Side-chain swaps in a minibinder against LSm8

The binder covers a largely hydrophobic surface of the U6 snRNA-associated Sm-like protein LSm8, made up of a sheet face, a strand edge and neighbouring helices and loops. The helix of this 63-residue minibinder lies across the face, while its fifth strand pairs with the edge.

Target sequence: MTSALENYINRTVAVITSDGRMIVGTLKGFDQTINLILDESHERVFSSSQGVEQVVLGLYIVRGDNVAVIGEIDEETDSALDLGNIRAEPLNSVVH

Starting binder: PEERIYEKDNIKIIVRVLEDGRYRLIFYRDGREEPSTTVDSEIDAEYMVKLVLSSPNPIIINQ

All structures and binding outcomes here are computed predictions, not measurements. Each variant is made from and compared with the incumbent, the best design so far. Swaps are always in the binder.

S55N changes a loop serine that rests on target G71 and hydrogen-bonds to the backbone of E72. Predicted binding is weaker. The variant cannot be placed reliably on the target, so it is only a guess that asparagine is too long for this spot.

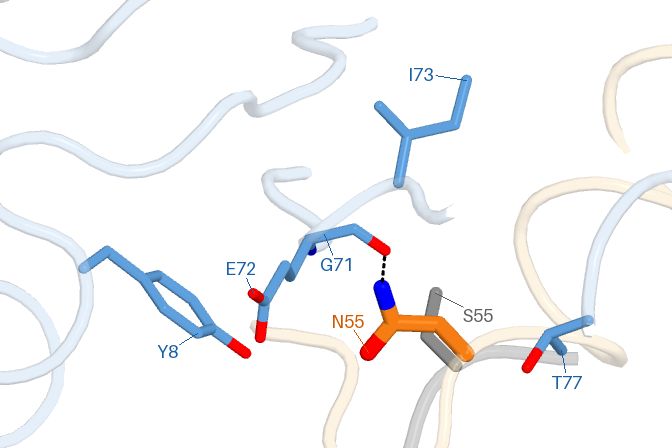
S55N near target G71, E72 and T77, with the old side chain gray, the new one orange and target residues blue. Each close-up shows one of several predicted models, with close polar atoms joined by dashes; the text follows the consensus of the predictions, so the two can differ.

P58V replaces a loop proline that only grazes target Y8 and I70. The swap is predicted to be harmful. No dependable bound arrangement emerges; proline's rigid ring may help shape the approach to the binder's pairing strand.

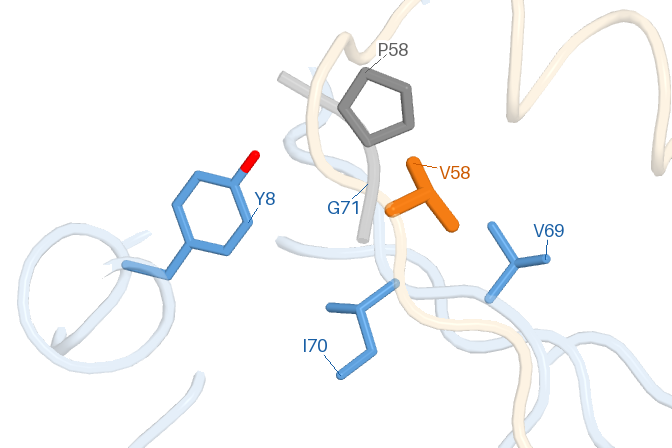
P58V, overlaid on the incumbent's pose, near target Y8, V69, I70 and G71.

In that strand, I59M alters a residue that sits against target A4, L5 and Y8 and pairs with the backbone of I70. It is predicted to be harmless, and the starting design stays. Methionine keeps these contacts and adds target M1 and I70 to its packing, while binder Y47 reaches target M22. Either hydrophobic side chain seems sufficient.

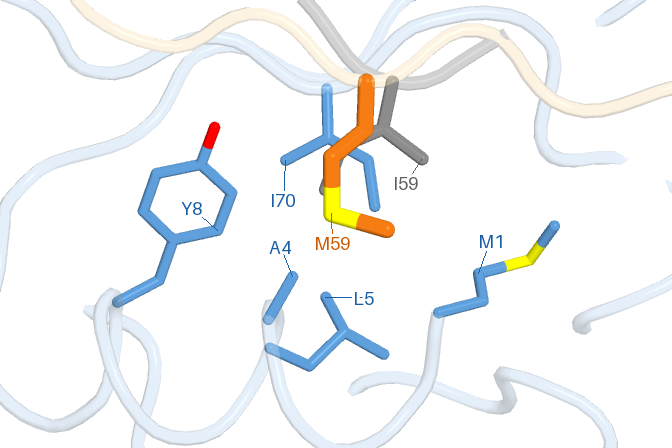
I59M beside target M1, A4, L5, Y8 and I70.

K50E reverses the charge of a helix residue that brushes target A80, L81 and A88. Predicted binding is about the same, and the swap is not kept. Glutamate lies against target L81, and binder Y47 again reaches target M22. Charge here appears to matter little.

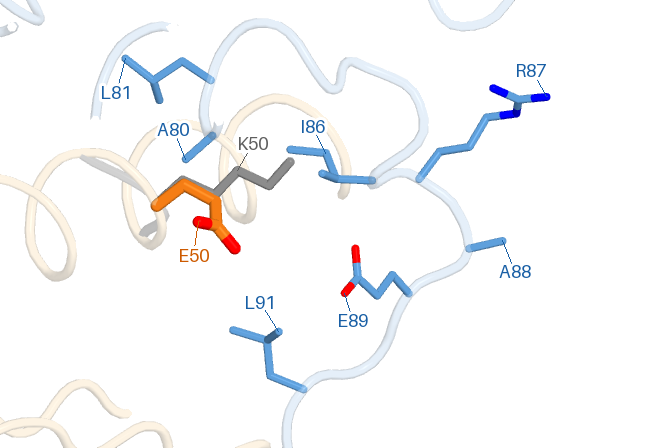
K50E near target A80, L81, I86 and A88.

L51F enlarges a helix residue nestled among target A14, I16, V69, G71 and L81. The modelled interaction gets much stronger, and this variant becomes the incumbent. The ring trades target V69 for M22 and probably fills the hydrophobic hollow more completely. Contacts also rearrange nearby: binder M48 and V52 leave target V69, binder F27 meets target I16 and V69, and binder P35 meets target A68.

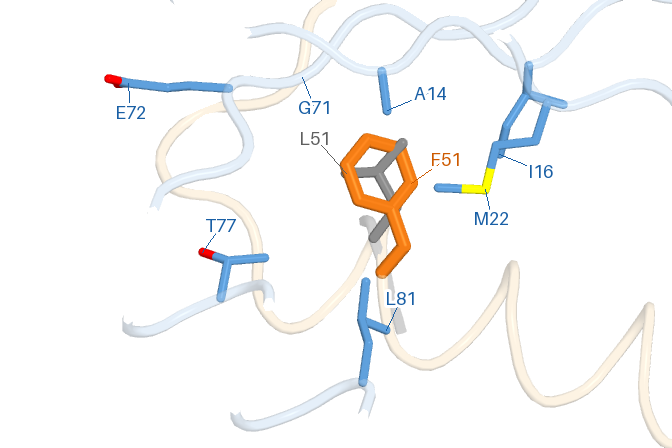
L51F among target A14, I16, M22, G71 and L81.

M48I puts a branched side chain where a helix methionine touches target I16 and G20. Predicted binding is much weaker. Isoleucine keeps only I16, and binder F27 and Y47 lose target I16 and V52, respectively. Methionine's flexible length may be needed to reach across the sheet.

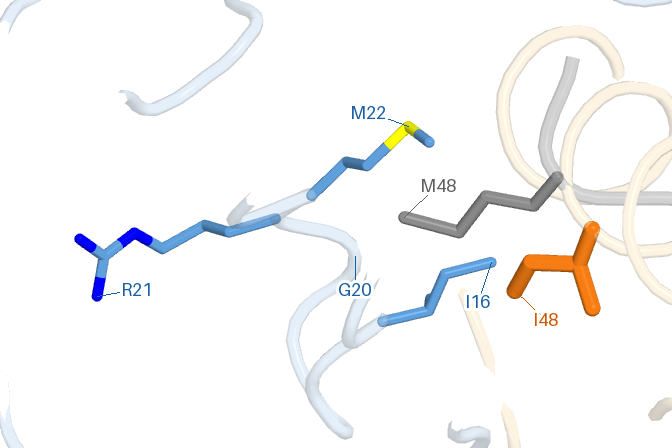
M48I beside target I16, G20, R21 and M22.

F51Y and Q63F come together. Binder F51 occupies the hollow, while the terminal Q63 hydrogen-bonds to target S18 and the backbone of V67. The pair is predicted to impair binding. Tyrosine keeps the ring's contacts and bonds to the backbone of target A14 and G71; binder F63 exchanges its hydrogen bonds for packing against target G64 and D65. This variant alone cannot apportion the cost.

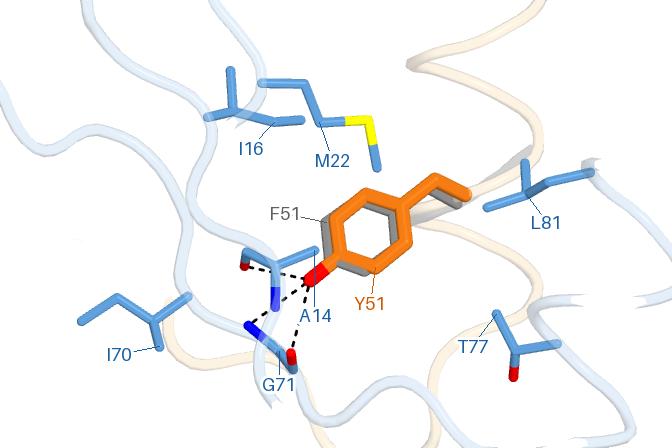
F51Y among target A14, I16, M22, G71 and L81.

Y47W changes a helix tyrosine that contacts target M22, R44, F46, V52, L81 and I86 and hydrogen-bonds to R44. The modelled interaction gets weaker. Tryptophan retains only target F46 and V52, and binder F51 loses target L81, suggesting that the larger ring cannot settle into the same space.

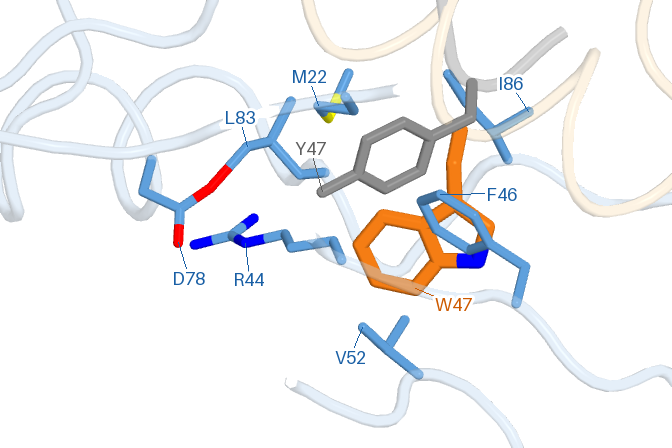
Y47W near target M22, R44, F46, V52 and I86.

S55H replaces the serine bonded to the backbone of target E72. It is predicted to be very harmful. As with asparagine, there is no trustworthy pose to inspect, but both results suggest room for only a small residue.

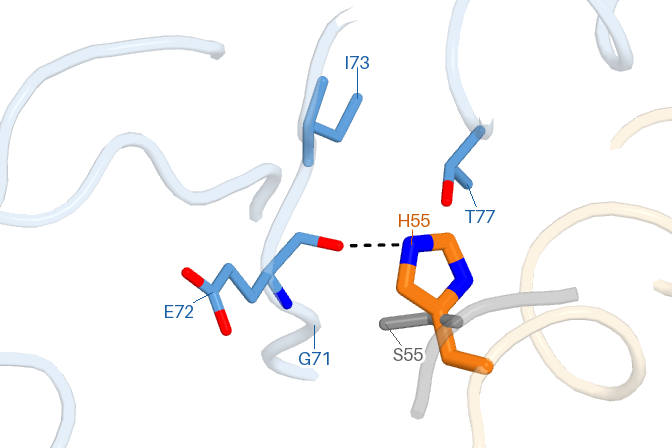
S55H beside target G71, E72, I73 and T77.

F51Y, now alone, adds a hydroxyl to the ring lying against target A14, I16, M22, G71 and L81. Predicted binding is weaker. The hydrogen bonds to target A14 and G71 reappear, while binder S54 loses its backbone bond to target T77. The new bonds probably fail to repay the cost of stripping water from a hydroxyl and fitting it into the hollow.

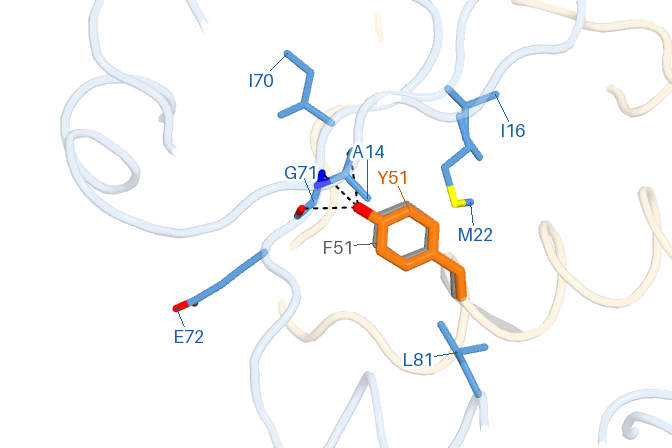
F51Y near target A14, I16, M22, I70 and G71.

Y47F removes the hydroxyl from the tyrosine that bonds to target R44 and spans the patch around F46. This is predicted to impair binding severely. Phenylalanine touches just target I16, M22 and F46, and binder F27 and P35 lose their hold on the sheet. The bond to R44 may position the ring and, through it, the rest of the binder.

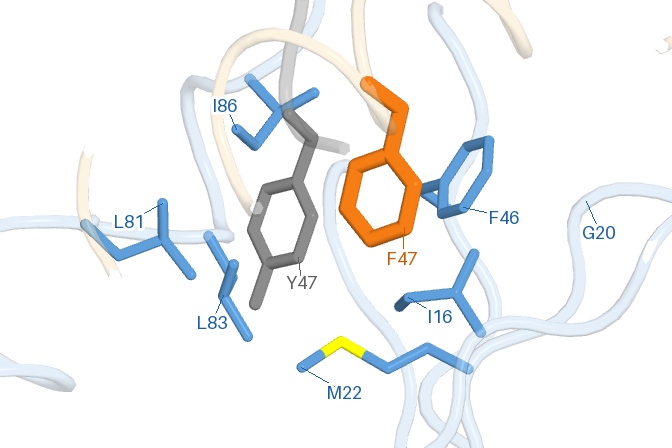
Y47F near target I16, M22, F46, L81 and I86.

Y47I with V52M changes that same tyrosine and a helix valine in faint contact with target I16 and V69. The modelled interaction gets far weaker. The binder shifts, its I47 touching only target F46 and its M52 resting on target V69. Losing tyrosine is a plausible cause, given the other swaps there, but methionine's share is unknown.

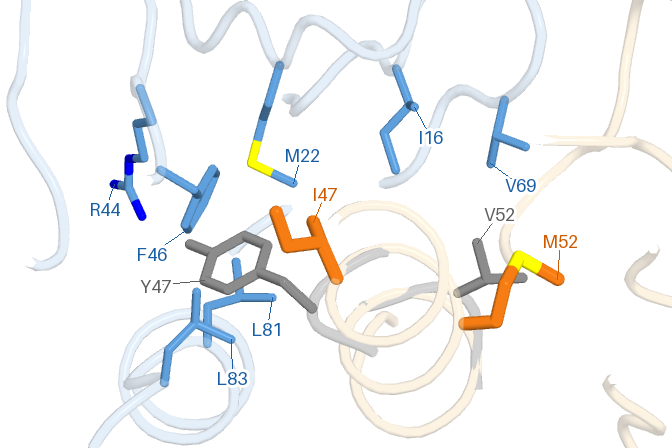
Y47I and V52M near target I16, M22, R44, F46 and V69.

R4N and P35A alter the binder's first and fourth strands, where arginine skims target N92 and proline rests on target A68. Together they are predicted to be helpful, and both enter the incumbent. Asparagine makes no lasting contact and alanine still touches A68, so the contacts do not explain the gain. Removing proline might relax the strand, but neither swap is tested alone.

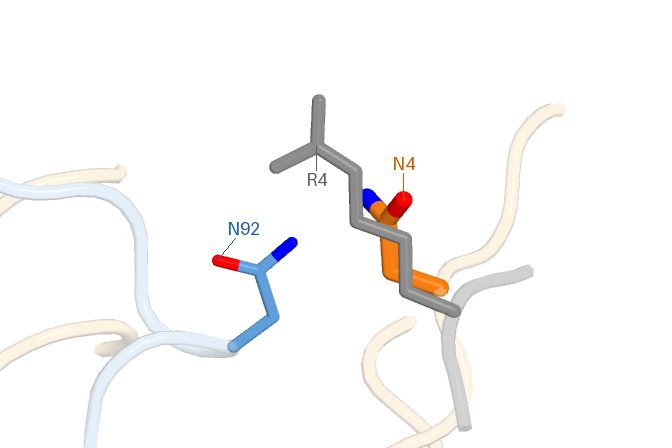
R4N near target N92.

K50N shortens a lysine that now lies against target I86 and L91. Predicted binding is essentially unchanged, so lysine stays. Asparagine only brushes the target, and binder Y6 and V49 also lose target L91, which suggests that these peripheral contacts are dispensable.

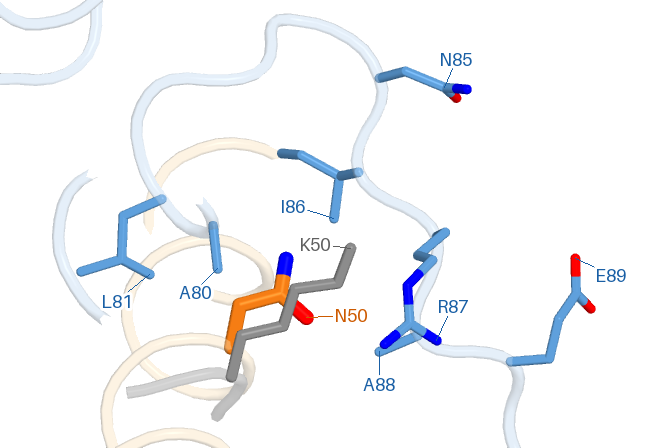
K50N near target L81, I86, R87 and A88.

I60F changes a residue of the pairing strand that scarcely reaches target A68 and V69. It is predicted to improve binding and is carried forward. The ring now packs against V69, probably covering hydrophobic surface that isoleucine leaves open.

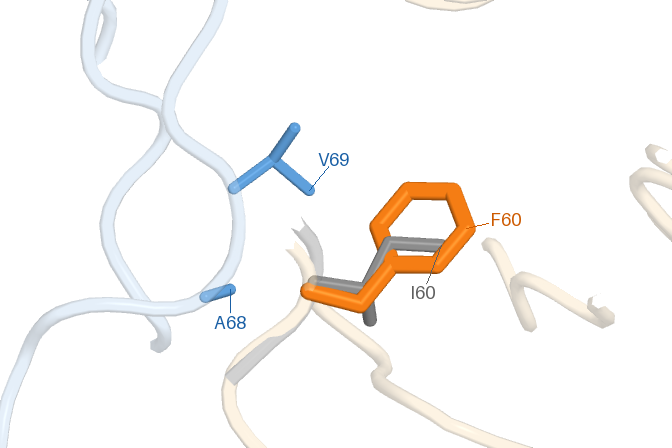
I60F beside target A68 and V69.

Next door, I61T replaces an isoleucine that contacts target M1, I34, V67 and A68 and pairs with the backbone of A68. The modelled interaction gets weaker. Threonine preserves the pairing and adds hydrogen bonds to the backbone of target V67 and A68, but loses packing against M1 and A68. Hydrophobic bulk seems worth more here than extra polar bonds.

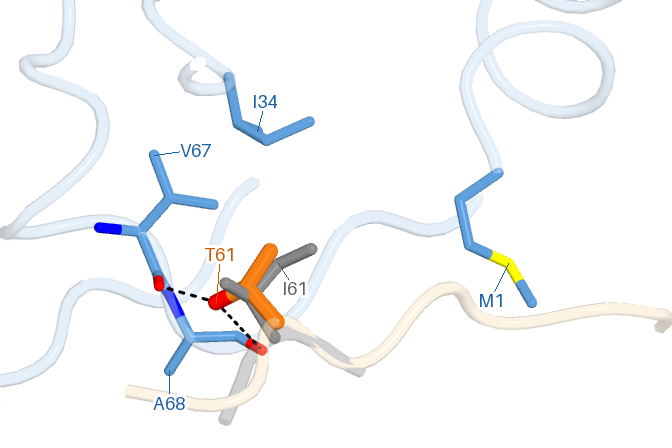
I61T among target M1, I34, V67 and A68.

P58T and Q63V flank the pairing strand. The proline lightly touches target V69 and I70, while the glutamine rests on target D65 and bonds to the backbone of G64 and V67. Predicted binding is far weaker. Threonine makes only glancing contacts, and valine has no steady partner. Lost rigidity, lost hydrogen bonds or both could be responsible.

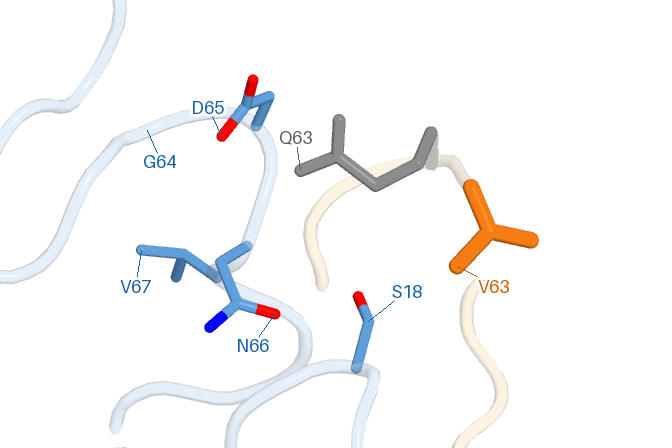
Q63V near target S18, G64, D65, N66 and V67.

The best design carries R4N, P35A, L51F and I60F, and its predicted binding is much stronger than that of the start.

Final binder: PEENIYEKDNIKIIVRVLEDGRYRLIFYRDGREEASTTVDSEIDAEYMVKFVLSSPNPIFINQ

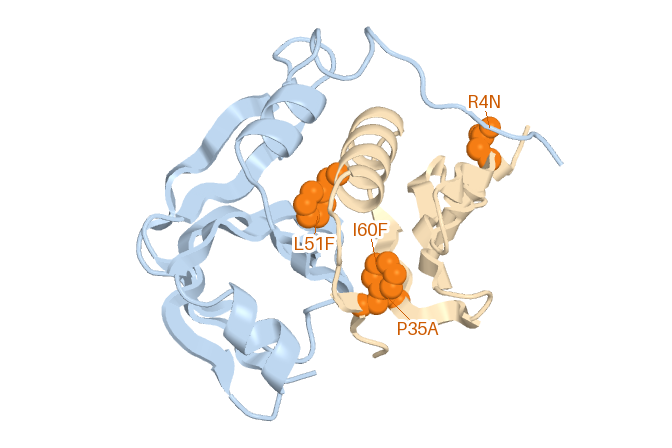
The final complex, with the target pale blue, the binder pale orange and side chains that differ from the start as orange spheres.

On the binder's helix, the predictions favor phenylalanine at 51, in the hollow around target A14, I16 and M22, over either leucine or tyrosine. They favor tyrosine at 47, packed against target F46 and bonded to R44, over the other rings tried, and flexible methionine over isoleucine at 48. Binder position 50 tolerates either charge or a neutral amide.

Along the target's strand edge, the predictions favor backbone pairing supported by hydrophobic binder side chains: isoleucine or methionine at 59, phenylalanine at 60 and isoleucine at 61. Binder N4 and A35 are supported only as a pair. The changes to avoid are a larger residue in place of binder S55, a hydroxyl at 51 or 61, and the loss of P58. Keeping the hydrogen bonds of binder Q63 also looks prudent, though it is only ever changed alongside another residue.